Shaping a nanobody against dihydrofolate reductase

The target is dihydrofolate reductase from Myxococcia, an enzyme of folate metabolism. The binder is a nanobody, numbered sequentially along its chain.

Target sequence: MRVSLIAAAASNGVIGLDGEIPWTLPDDQRFFRDQTSGHCIVIGRKTFDSIGKALPGRKNLVLSRRPHEPVADVEFFVDLPSAITWARDQAVAHCFIAGGEAIYREGLALADSIYLTRVDAEPEGDTRFPDIDEEIWECVDRRPHKIDARHAHTFAIETWARRI

Starting nanobody: QVQLVESGGGLVQAGGSLRLSCAASGSLSSINTVGWYRQAPGKQREVVATSYATGVTDYADSVKGRFTISRDNDKNTVDLQMNNLKPEDTADYYCRAAFVLPNLTSLSYWGQGTQVTVSS

Predicted starting complex, target first:
């Protein structure tokens, strides 16, 4: 089973301030959907409670210590290791860890790859994507994206692989 | 576009109660999360109470058991009942409505705020 982190972060590492980000990137939203559709996604309890349902076309693995009523296409786990173990036992081909900060930080030890959208901005923030140790990780692909009518920021979609 | 207007702030003595109300000018049916935030002078803005799309509510530890968030989808309002108020609750209070985007990021709308002053 492949395990990947998927995130968007500013140049200064910020992923949020008060649960909000200062950009809207339709082409990154499309990239996220295209990468994760047909696979498993790991999300935190607050993210799930905010959307109120499973993300369509994906098996949702929700990290929560609270009891939840059964939801179609959702499995609940108390921690990240138990979610990953369950996905592996189900013969899942690819599992995506979609945050937030604490889940990304824990997921770095488990992941084989990182899909990181790096946004050219330096906002204030209270949550950050963890530092990528370049002794462990190598950037193996970078696809830049310019400002256009729908995008107020330049960004690049980076793919990181664990060094052999 | 959603506009949010807070009301119900004012001056109250310690131990008193206030009810804050947040009225939305647009439809709340697509809103995933609503909440109340506060900012005291010289301090960072902090979350007070959150009502999620699932009906789950969360509270800051400093207000648990004293504050209650409620949502009325028929009136397009979000209320914060504040009981047993303390001087430390003195702040500007802001309403927030948030939408979760397809990449799990949030787009938020904020009210202009209502001031609460708790005198000793």
């Amino acid at each position: 089973m492949r395990v990947s982190l998927i995130a968007a972060a500013a140049s200064n590492g910020v992923i949020g301030l008060d649960g909000e980000i200062p950009w809207t990137l339709p082409d990154d939203q499309r990239f996220f959907r295209d990468q994760t559709s047909g696979h498993c996604i790991v999300i935190g309890r607050k993210t799930f409670d905010s959307i109120g349902k499973a993300l369509p076309g994906r098996k949702n693995l929700v990290l929560s210590r609270r009891p939840h009523e059964p939801v179609a296409d959702v499995e609940f786990f108390v921690d990240l290791p138990s979610a990953i173990t369950w996905a592996r036992d189900q013969a899942v081909a690819h599992c995506f860890i979609a945050g937030g900060e604490a889940i990304y930080r824990e997921g770095l030890a488990l992941a084989d790859s990182i899909y990181l959208t790096r946004v050219d901005a330096e906002p204030e923030g209270d949550t950050r994507f963890p530092d990528i140790d370049e002794e462990i990780w190598e950037c193996v692909d970078r696809r830049p994206h310019k400002i256009d009518a729908r995008h107020a920021h330049t960004f690049a979609i980076e793919t990181w692989a664990r060094r052999i | 576009q959603v506009q949010l207007v807070e009301s119900g702030g004012g001056l109250v003595q310690a131990g008193g109660s206030l009810r804050l109300s947040c009225a939305a000018s647009g439809s709340l049916s697509s809103i995933n999360t609503v909440g109340w935030y506060r900012q005291a002078p010289g301090k960072q803005r902090e979350v007070v109470a959150t009502s999620y799309a699932t009906g789950v509510t969360d509270y800051a530890d400093s207000v648990k058991g004293r504050f209650t968030i409620s949502r009325d989808n028929d009136k397009n309002t979000v209320d914060l009942q504040m009981n047993n108020l303390k001087p430390e609750d003195t702040a500007d209070y802001y309403c927030r409505a948030a939408f979760v985007l397809p990449n799990l990021t949030s787009l938020s709308y904020w009210g202009q705020g209502t001031q609460v002053t708790v005198s000793s």

The site on the target includes a loop stretch from Leu17 to Ile21, a helix carrying Asp28, Gln29 and Phe32, and another from Arg45 to Ile51. All structures and binding changes here are computer predictions, with no lab measurements behind them.

Each step is compared with the parent sequence, the best design so far. Swapped residues always belong to the nanobody, and the partners they touch belong to the target.

Q: What does A53I+D58E+F99R do? In CDR2, Ala53 shares a backbone hydrogen bond with target Asp49, and Asp58 forms salt bridges with target Arg45 and Arg66. Phe99 in CDR3 has no steady partner.

A: Predicted affinity is higher, and this becomes the parent sequence. Ile53 keeps the bond and adds packing against Ser50 and Ile51, Glu58 pairs only with Arg45, and Arg99 finds no steady partner. Binder Thr54 loses Gly52. The added packing may help, but no swap is tested alone.

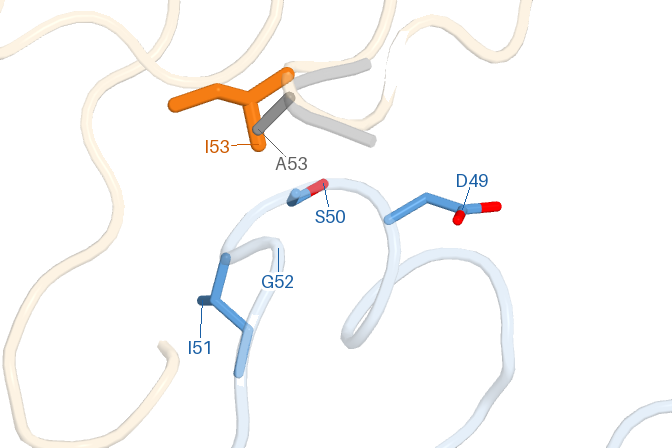
A53I near target Asp49, Ser50 and Ile51, with the old side chain gray, the new one orange and target residues blue. Dashes in these pictures mark polar contacts in a single prediction; the description keeps to bonds found in a majority of the models.

Q: How does L101I+S106D+L107F fare in CDR3? Both leucines graze target Thr24 and nearby residues, while Ser106 bonds backbone to backbone with Ile21.

A: It is predicted to bind far more weakly, and no reliable pose emerges. Asp106 might be repelled by the loop carrying target Asp18 and Glu20.

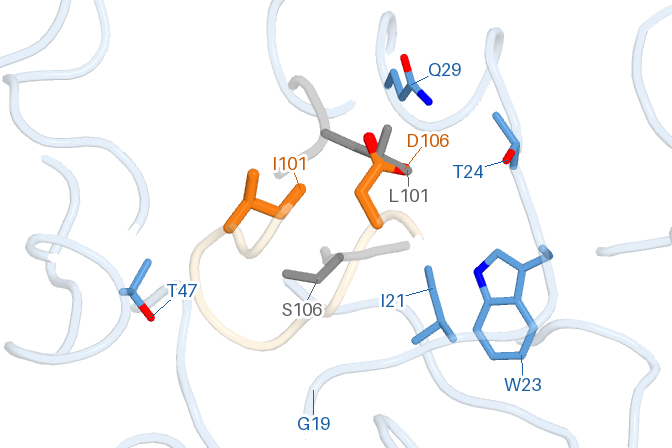
S106D and L101I laid onto the parent's pose, near target Ile21, Thr24 and Gln29.

Q: What about N32Q+Y52F+N103K? Asn32 in CDR1 bonds to the target's Ser50 backbone, Tyr52 in CDR2 rests on Asp49, and Asn103 in CDR3 bonds to Asp28 while touching Gln29 and Phe32.

A: Predicted affinity is much lower. The model cannot place the binder with confidence, so the cause stays open.

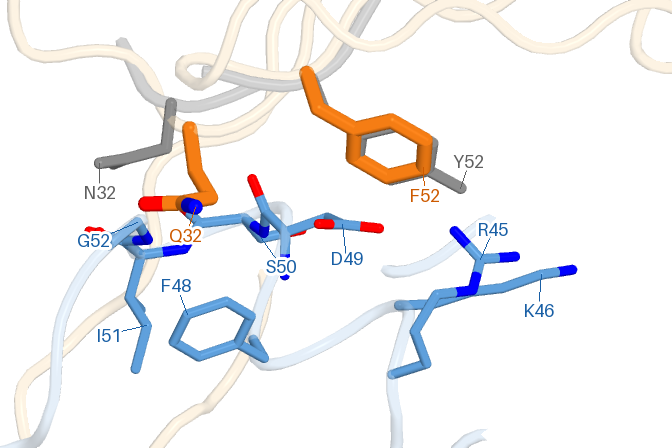
Y52F and N32Q laid onto the parent's pose, near target Asp49 and Ser50.

Q: What follows from T33V+T57I+A98R? Thr33 in CDR1 hydrogen-bonds to target Ser50, while Thr57 in CDR2 and Ala98 in CDR3 make no lasting contact.

A: The trio is predicted to stabilize the complex and joins the parent sequence. Val33 lies against Ser50, Arg98 now hydrogen-bonds to it, and Ile57 has no steady partner. Arginine's reach may let Ser50 keep a polar partner while gaining nonpolar cover.

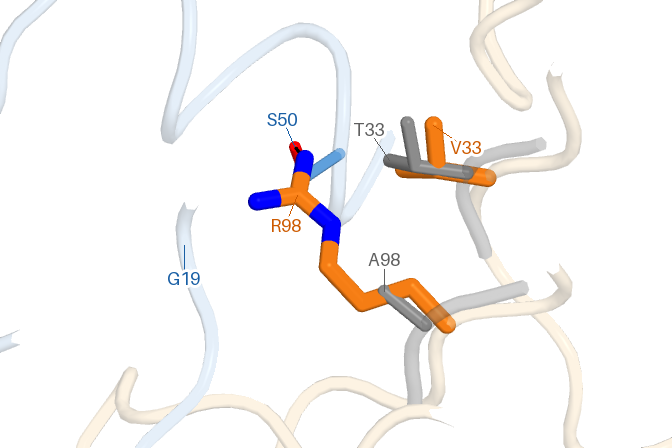
T33V and A98R near target Gly19 and Ser50.

Q: Where does I53A+N103P+L104G lead? Ile53 covers target Ser50 and Ile51, Asn103 touches Gln29 and Phe32, and Leu104 nestles among Phe32, Thr47 and Leu55.

A: Predicted affinity falls sharply. Ala53 keeps only its backbone bond, Pro103 touches only Phe32, and Gly104 just brushes Ile21. Emptying the leucine's largely hydrophobic pocket is a likely cost.

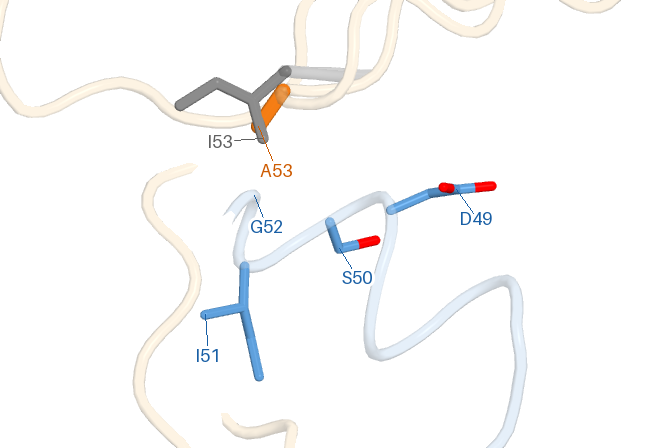
I53A near target Asp49, Ser50 and Ile51.

Q: What happens with L101E+N103S+S106F? Leu101 skims target Thr24 and Gln29, Asn103 meets Gln29 and Phe32, and Ser106 pairs with the Ile21 backbone.

A: The variant is predicted to bind more weakly. Glu101 has no steady partner, Ser103 retains only Gln29, and Phe106 leans on Gly19 and Ser50. Binder Pro102 loses Gln29 and Thr54 loses its backbone bond to Asp49, suggesting a looser hold on both helices.

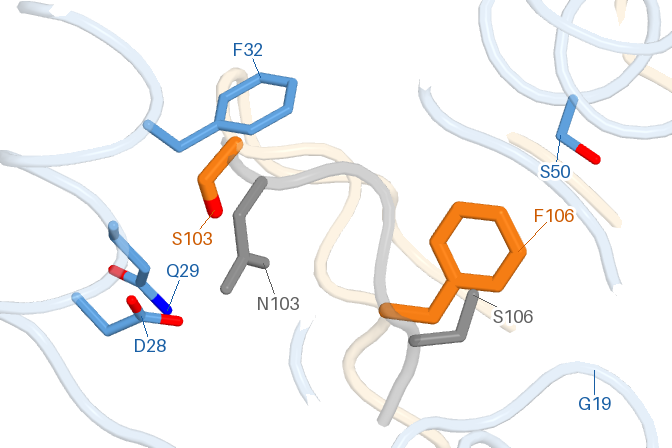
S106F and N103S near target Gly19, Gln29, Phe32 and Ser50.

Q: How about V33T+I53A+N103D? Val33 and Ile53 both touch target Ser50, and Asn103 sits against Gln29 and Phe32.

A: These swaps are predicted to impair binding severely. Thr33 bonds to the Ser50 backbone, Ala53 gives up its packing, and Asp103 lands close to target Asp28. Repulsion between the two acids probably contributes.

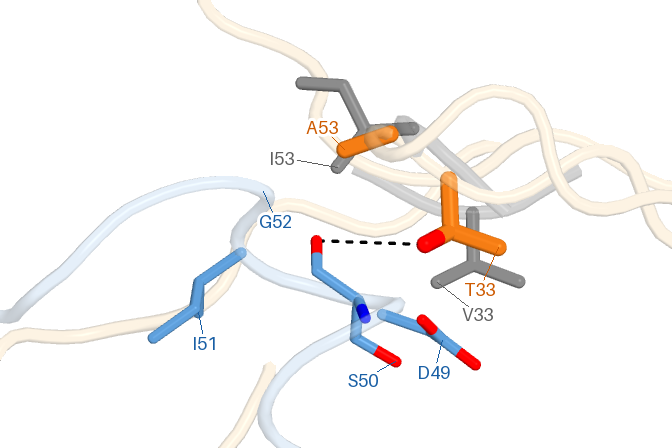
I53A and V33T near target Asp49, Ser50 and Ile51.

Q: What does Y52R+N103L+S108V bring? Tyr52 lies on target Asp49, Asn103 on Gln29 and Phe32, and Ser108 in CDR3 on Glu20.

A: Much lower predicted affinity, without a dependable pose. Arginine near Asp49 sounds complementary, but nothing here shows a salt bridge forming.

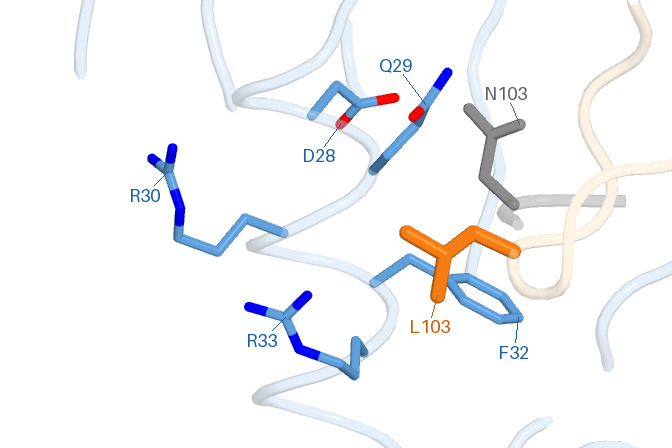
N103L near target Asp28, Gln29 and Phe32.

Q: What comes of I53A+E58D+S106F? Ile53 contacts target Ser50 and Ile51, Glu58 pairs with Arg45, and Ser106 bonds to the Ile21 backbone.

A: Predicted affinity is about the same, and the parent sequence stays. Ala53 keeps just its backbone bond and Asp58 has no steady partner, but Phe106 meets Gly19 and Ser50, and binder Asn103 regains a bond to Asp28. Gains may offset losses. This also suggests that I53A alone does not explain the earlier drops.

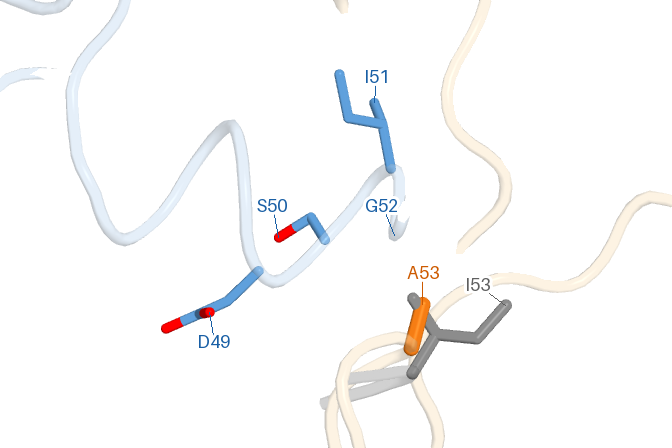
I53A near target Asp49, Ser50, Ile51 and Gly52.

Q: How does T54I+N103V+S108K turn out? Thr54 in CDR2 touches target Phe48 and bonds to Asp49 through both backbone and side chain. Asn103 contacts Gln29 and Phe32, and Ser108 contacts Glu20.

A: It is predicted to destabilize the complex greatly, leaving the pose uncertain. Isoleucine lacks the hydroxyl that Thr54 offers Asp49, one plausible cause.

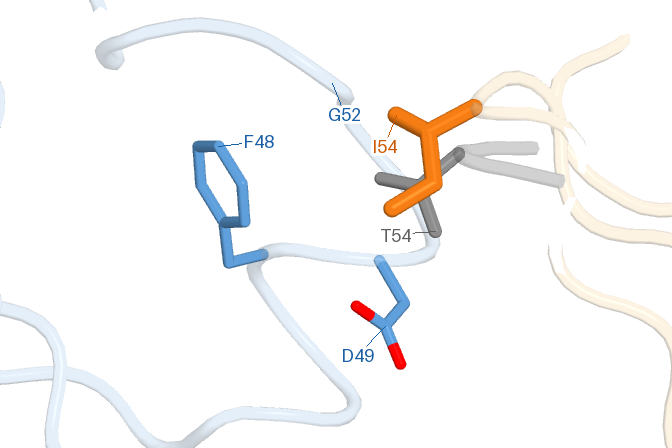
T54I near target Phe48, Asp49 and Gly52.

Q: And E58Y+L104N+S106I? Glu58 pairs with target Arg45, Leu104 fills the space by Phe32 and Leu55, and Ser106 bonds to Ile21.

A: Predicted binding is far weaker, with no trustworthy pose. A polar amide probably suits the leucine's greasy pocket poorly.

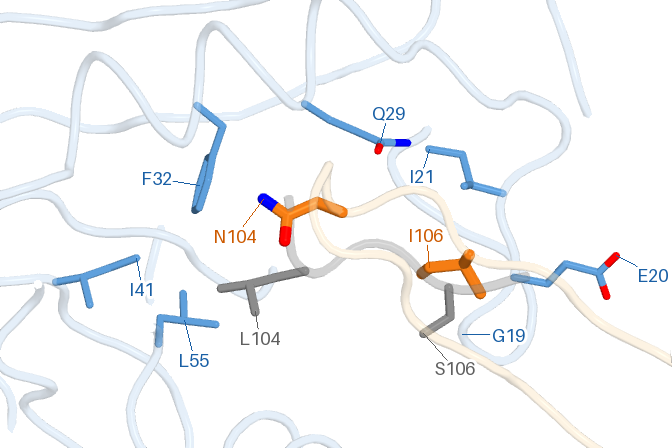
L104N and S106I laid onto the parent's pose, near target Ile21, Phe32 and Leu55.

Q: What is the effect of Y52T+R96Y+S108N? Tyr52 rests on target Asp49, Arg96 in CDR3 bonds to the Asp18 backbone, and Ser108 touches Glu20.

A: Predicted affinity is far lower. Thr52 hardly reaches Asp49, Tyr96 has no steady partner, and Asn108 bonds to the Gly19 backbone. Binder Ile53 also loses its backbone bond and packing, so Tyr52 may help position CDR2.

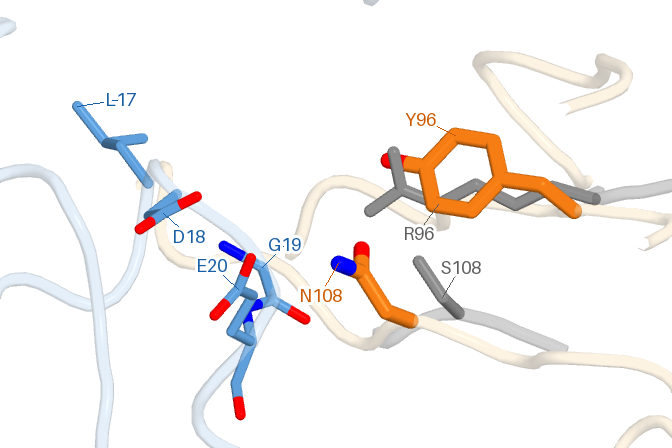
S108N and R96Y near target Asp18, Gly19 and Glu20.

Q: What does N32S+R96S+R98I change? Asn32 and Arg98 bond to target Ser50, and Arg96 to the Asp18 backbone.

A: This step is predicted to impair binding. Ser32 preserves the old contacts, but Ser96 has none that last, and Ile98 only grazes Asp18 and Gly19. Losing both arginines beside an acidic loop is the likelier cause.

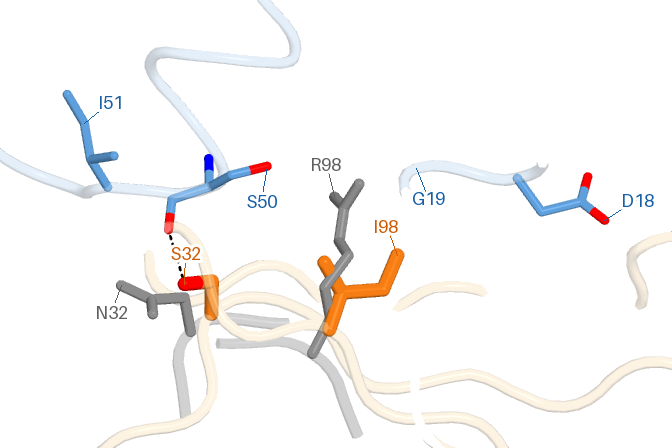
N32S and R98I near target Asp18, Gly19 and Ser50.

Q: How does T54L+S106G+S108I compare? Thr54 bonds to target Asp49, Ser106 bonds to Ile21, and Ser108 touches Glu20.

A: It is predicted to bind much more weakly and has no settled pose. All three swaps remove a hydroxyl, and the one facing Asp49 may again be missed.

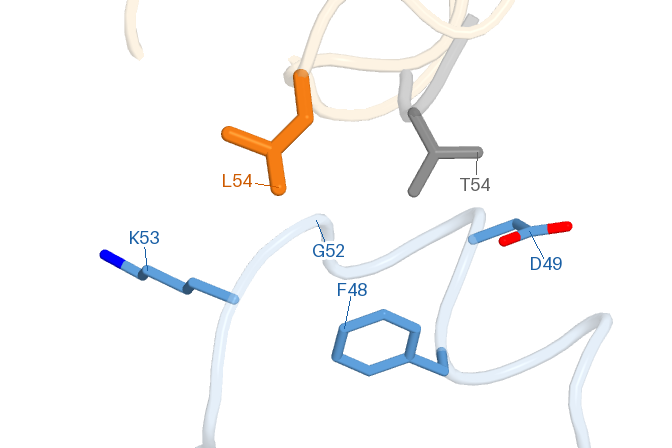
T54L near target Phe48, Asp49 and Gly52.

Q: What about I53G+N103D+L107P? Ile53 covers target Ser50 and Ile51, Asn103 meets Gln29 and Phe32, and Leu107 brushes Thr24.

A: Predicted affinity drops steeply. Gly53 keeps only the backbone bond, Pro107 skims Glu20, and binder Glu58 loses its salt bridge. Asp103 again sits near target Asp28, so charge repulsion remains a suspect.

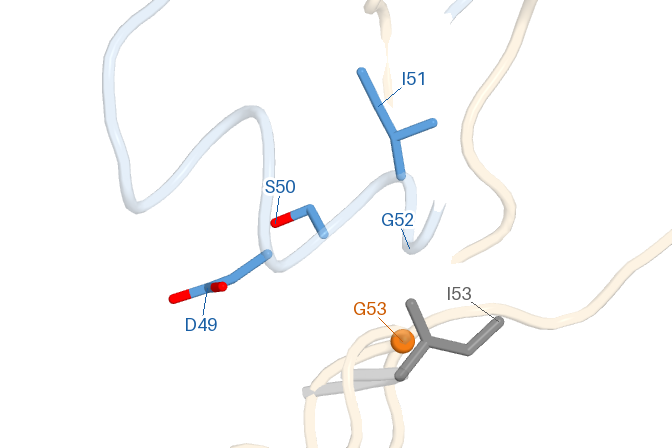
I53G near target Asp49, Ser50 and Ile51.

Q: Where does L101E+L107D+S108A take the design? Both leucines lightly touch target Thr24, and Ser108 lies against Glu20.

A: To lower predicted affinity. Glu101 grazes Ile51, while Asp107 and Ala108 scarcely reach Glu20. Binder Pro102 moves from Gln29 to Pro56, hinting that the leucines help shape CDR3.

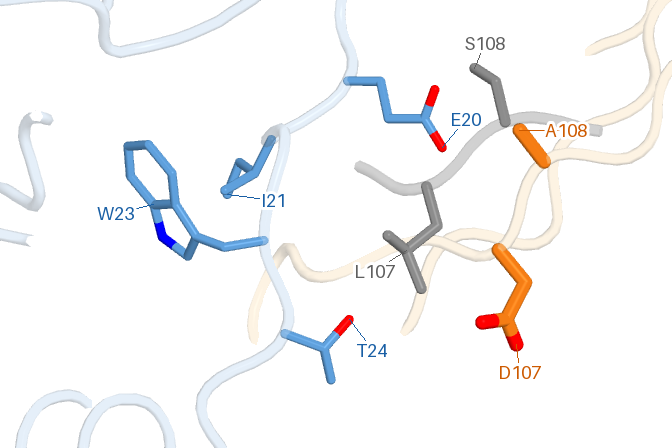
S108A and L107D near target Glu20, Ile21 and Thr24.

Q: What results from Y52S+L101P+S106D? Tyr52 contacts target Asp49, Leu101 skims Thr24 and Gln29, and Ser106 bonds to Ile21.

A: The swaps are predicted to destabilize the complex strongly, and no convincing pose appears. Proline could distort CDR3, but the three effects cannot be separated.

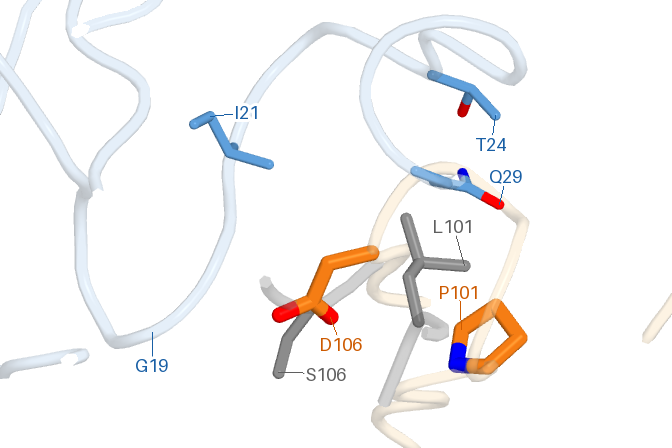
S106D and L101P laid onto the parent's pose, near target Gly19, Ile21 and Gln29.

The best design carries A53I+D58E+F99R and T33V+T57I+A98R. It is predicted to bind far more tightly than the starting nanobody, with moderate confidence in the modelled interface.

Final nanobody: QVQLVESGGGLVQAGGSLRLSCAASGSLSSINVVGWYRQAPGKQREVVATSYITGVIEYADSVKGRFTISRDNDKNTVDLQMNNLKPEDTADYYCRARRVLPNLTSLSYWGQGTQVTVSS

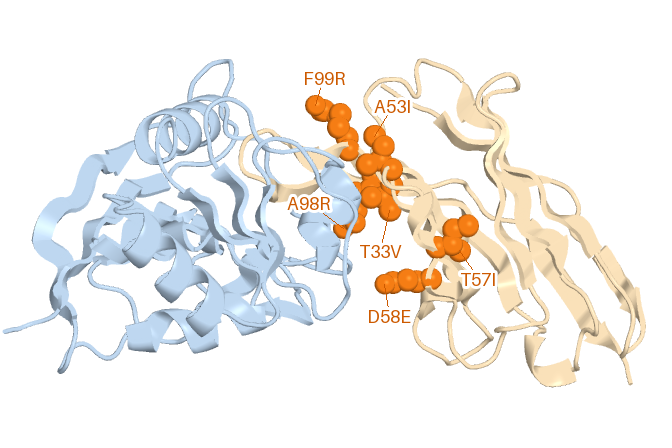
The final complex, with the target pale blue, the nanobody pale orange and side chains that differ from the start as orange spheres.

So what does this target want? Because swaps always come in groups, each preference is an inference. Around target Asp49 to Ile51, the predictions favor binder Tyr52, a hydroxyl at position 54, nonpolar cover from Val33 and Ile53, and a hydrogen bond from Arg98. Positions 53 and 58 look more forgiving than 52 and 54. Against target Phe32, they favor hydrophobic Leu104 beside the neutral amide of Asn103. Along the acidic Asp18 to Glu20 loop, they favor binder Arg96 and a small, polar Ser108.

The predictions argue against acids at binder positions 101, 103, 106 and 107, hydrophobic replacements for Thr54, and a small or polar residue in place of Leu104. Every variant that replaces binder Tyr52 or Asn103 has lower predicted affinity, so both are best left in place.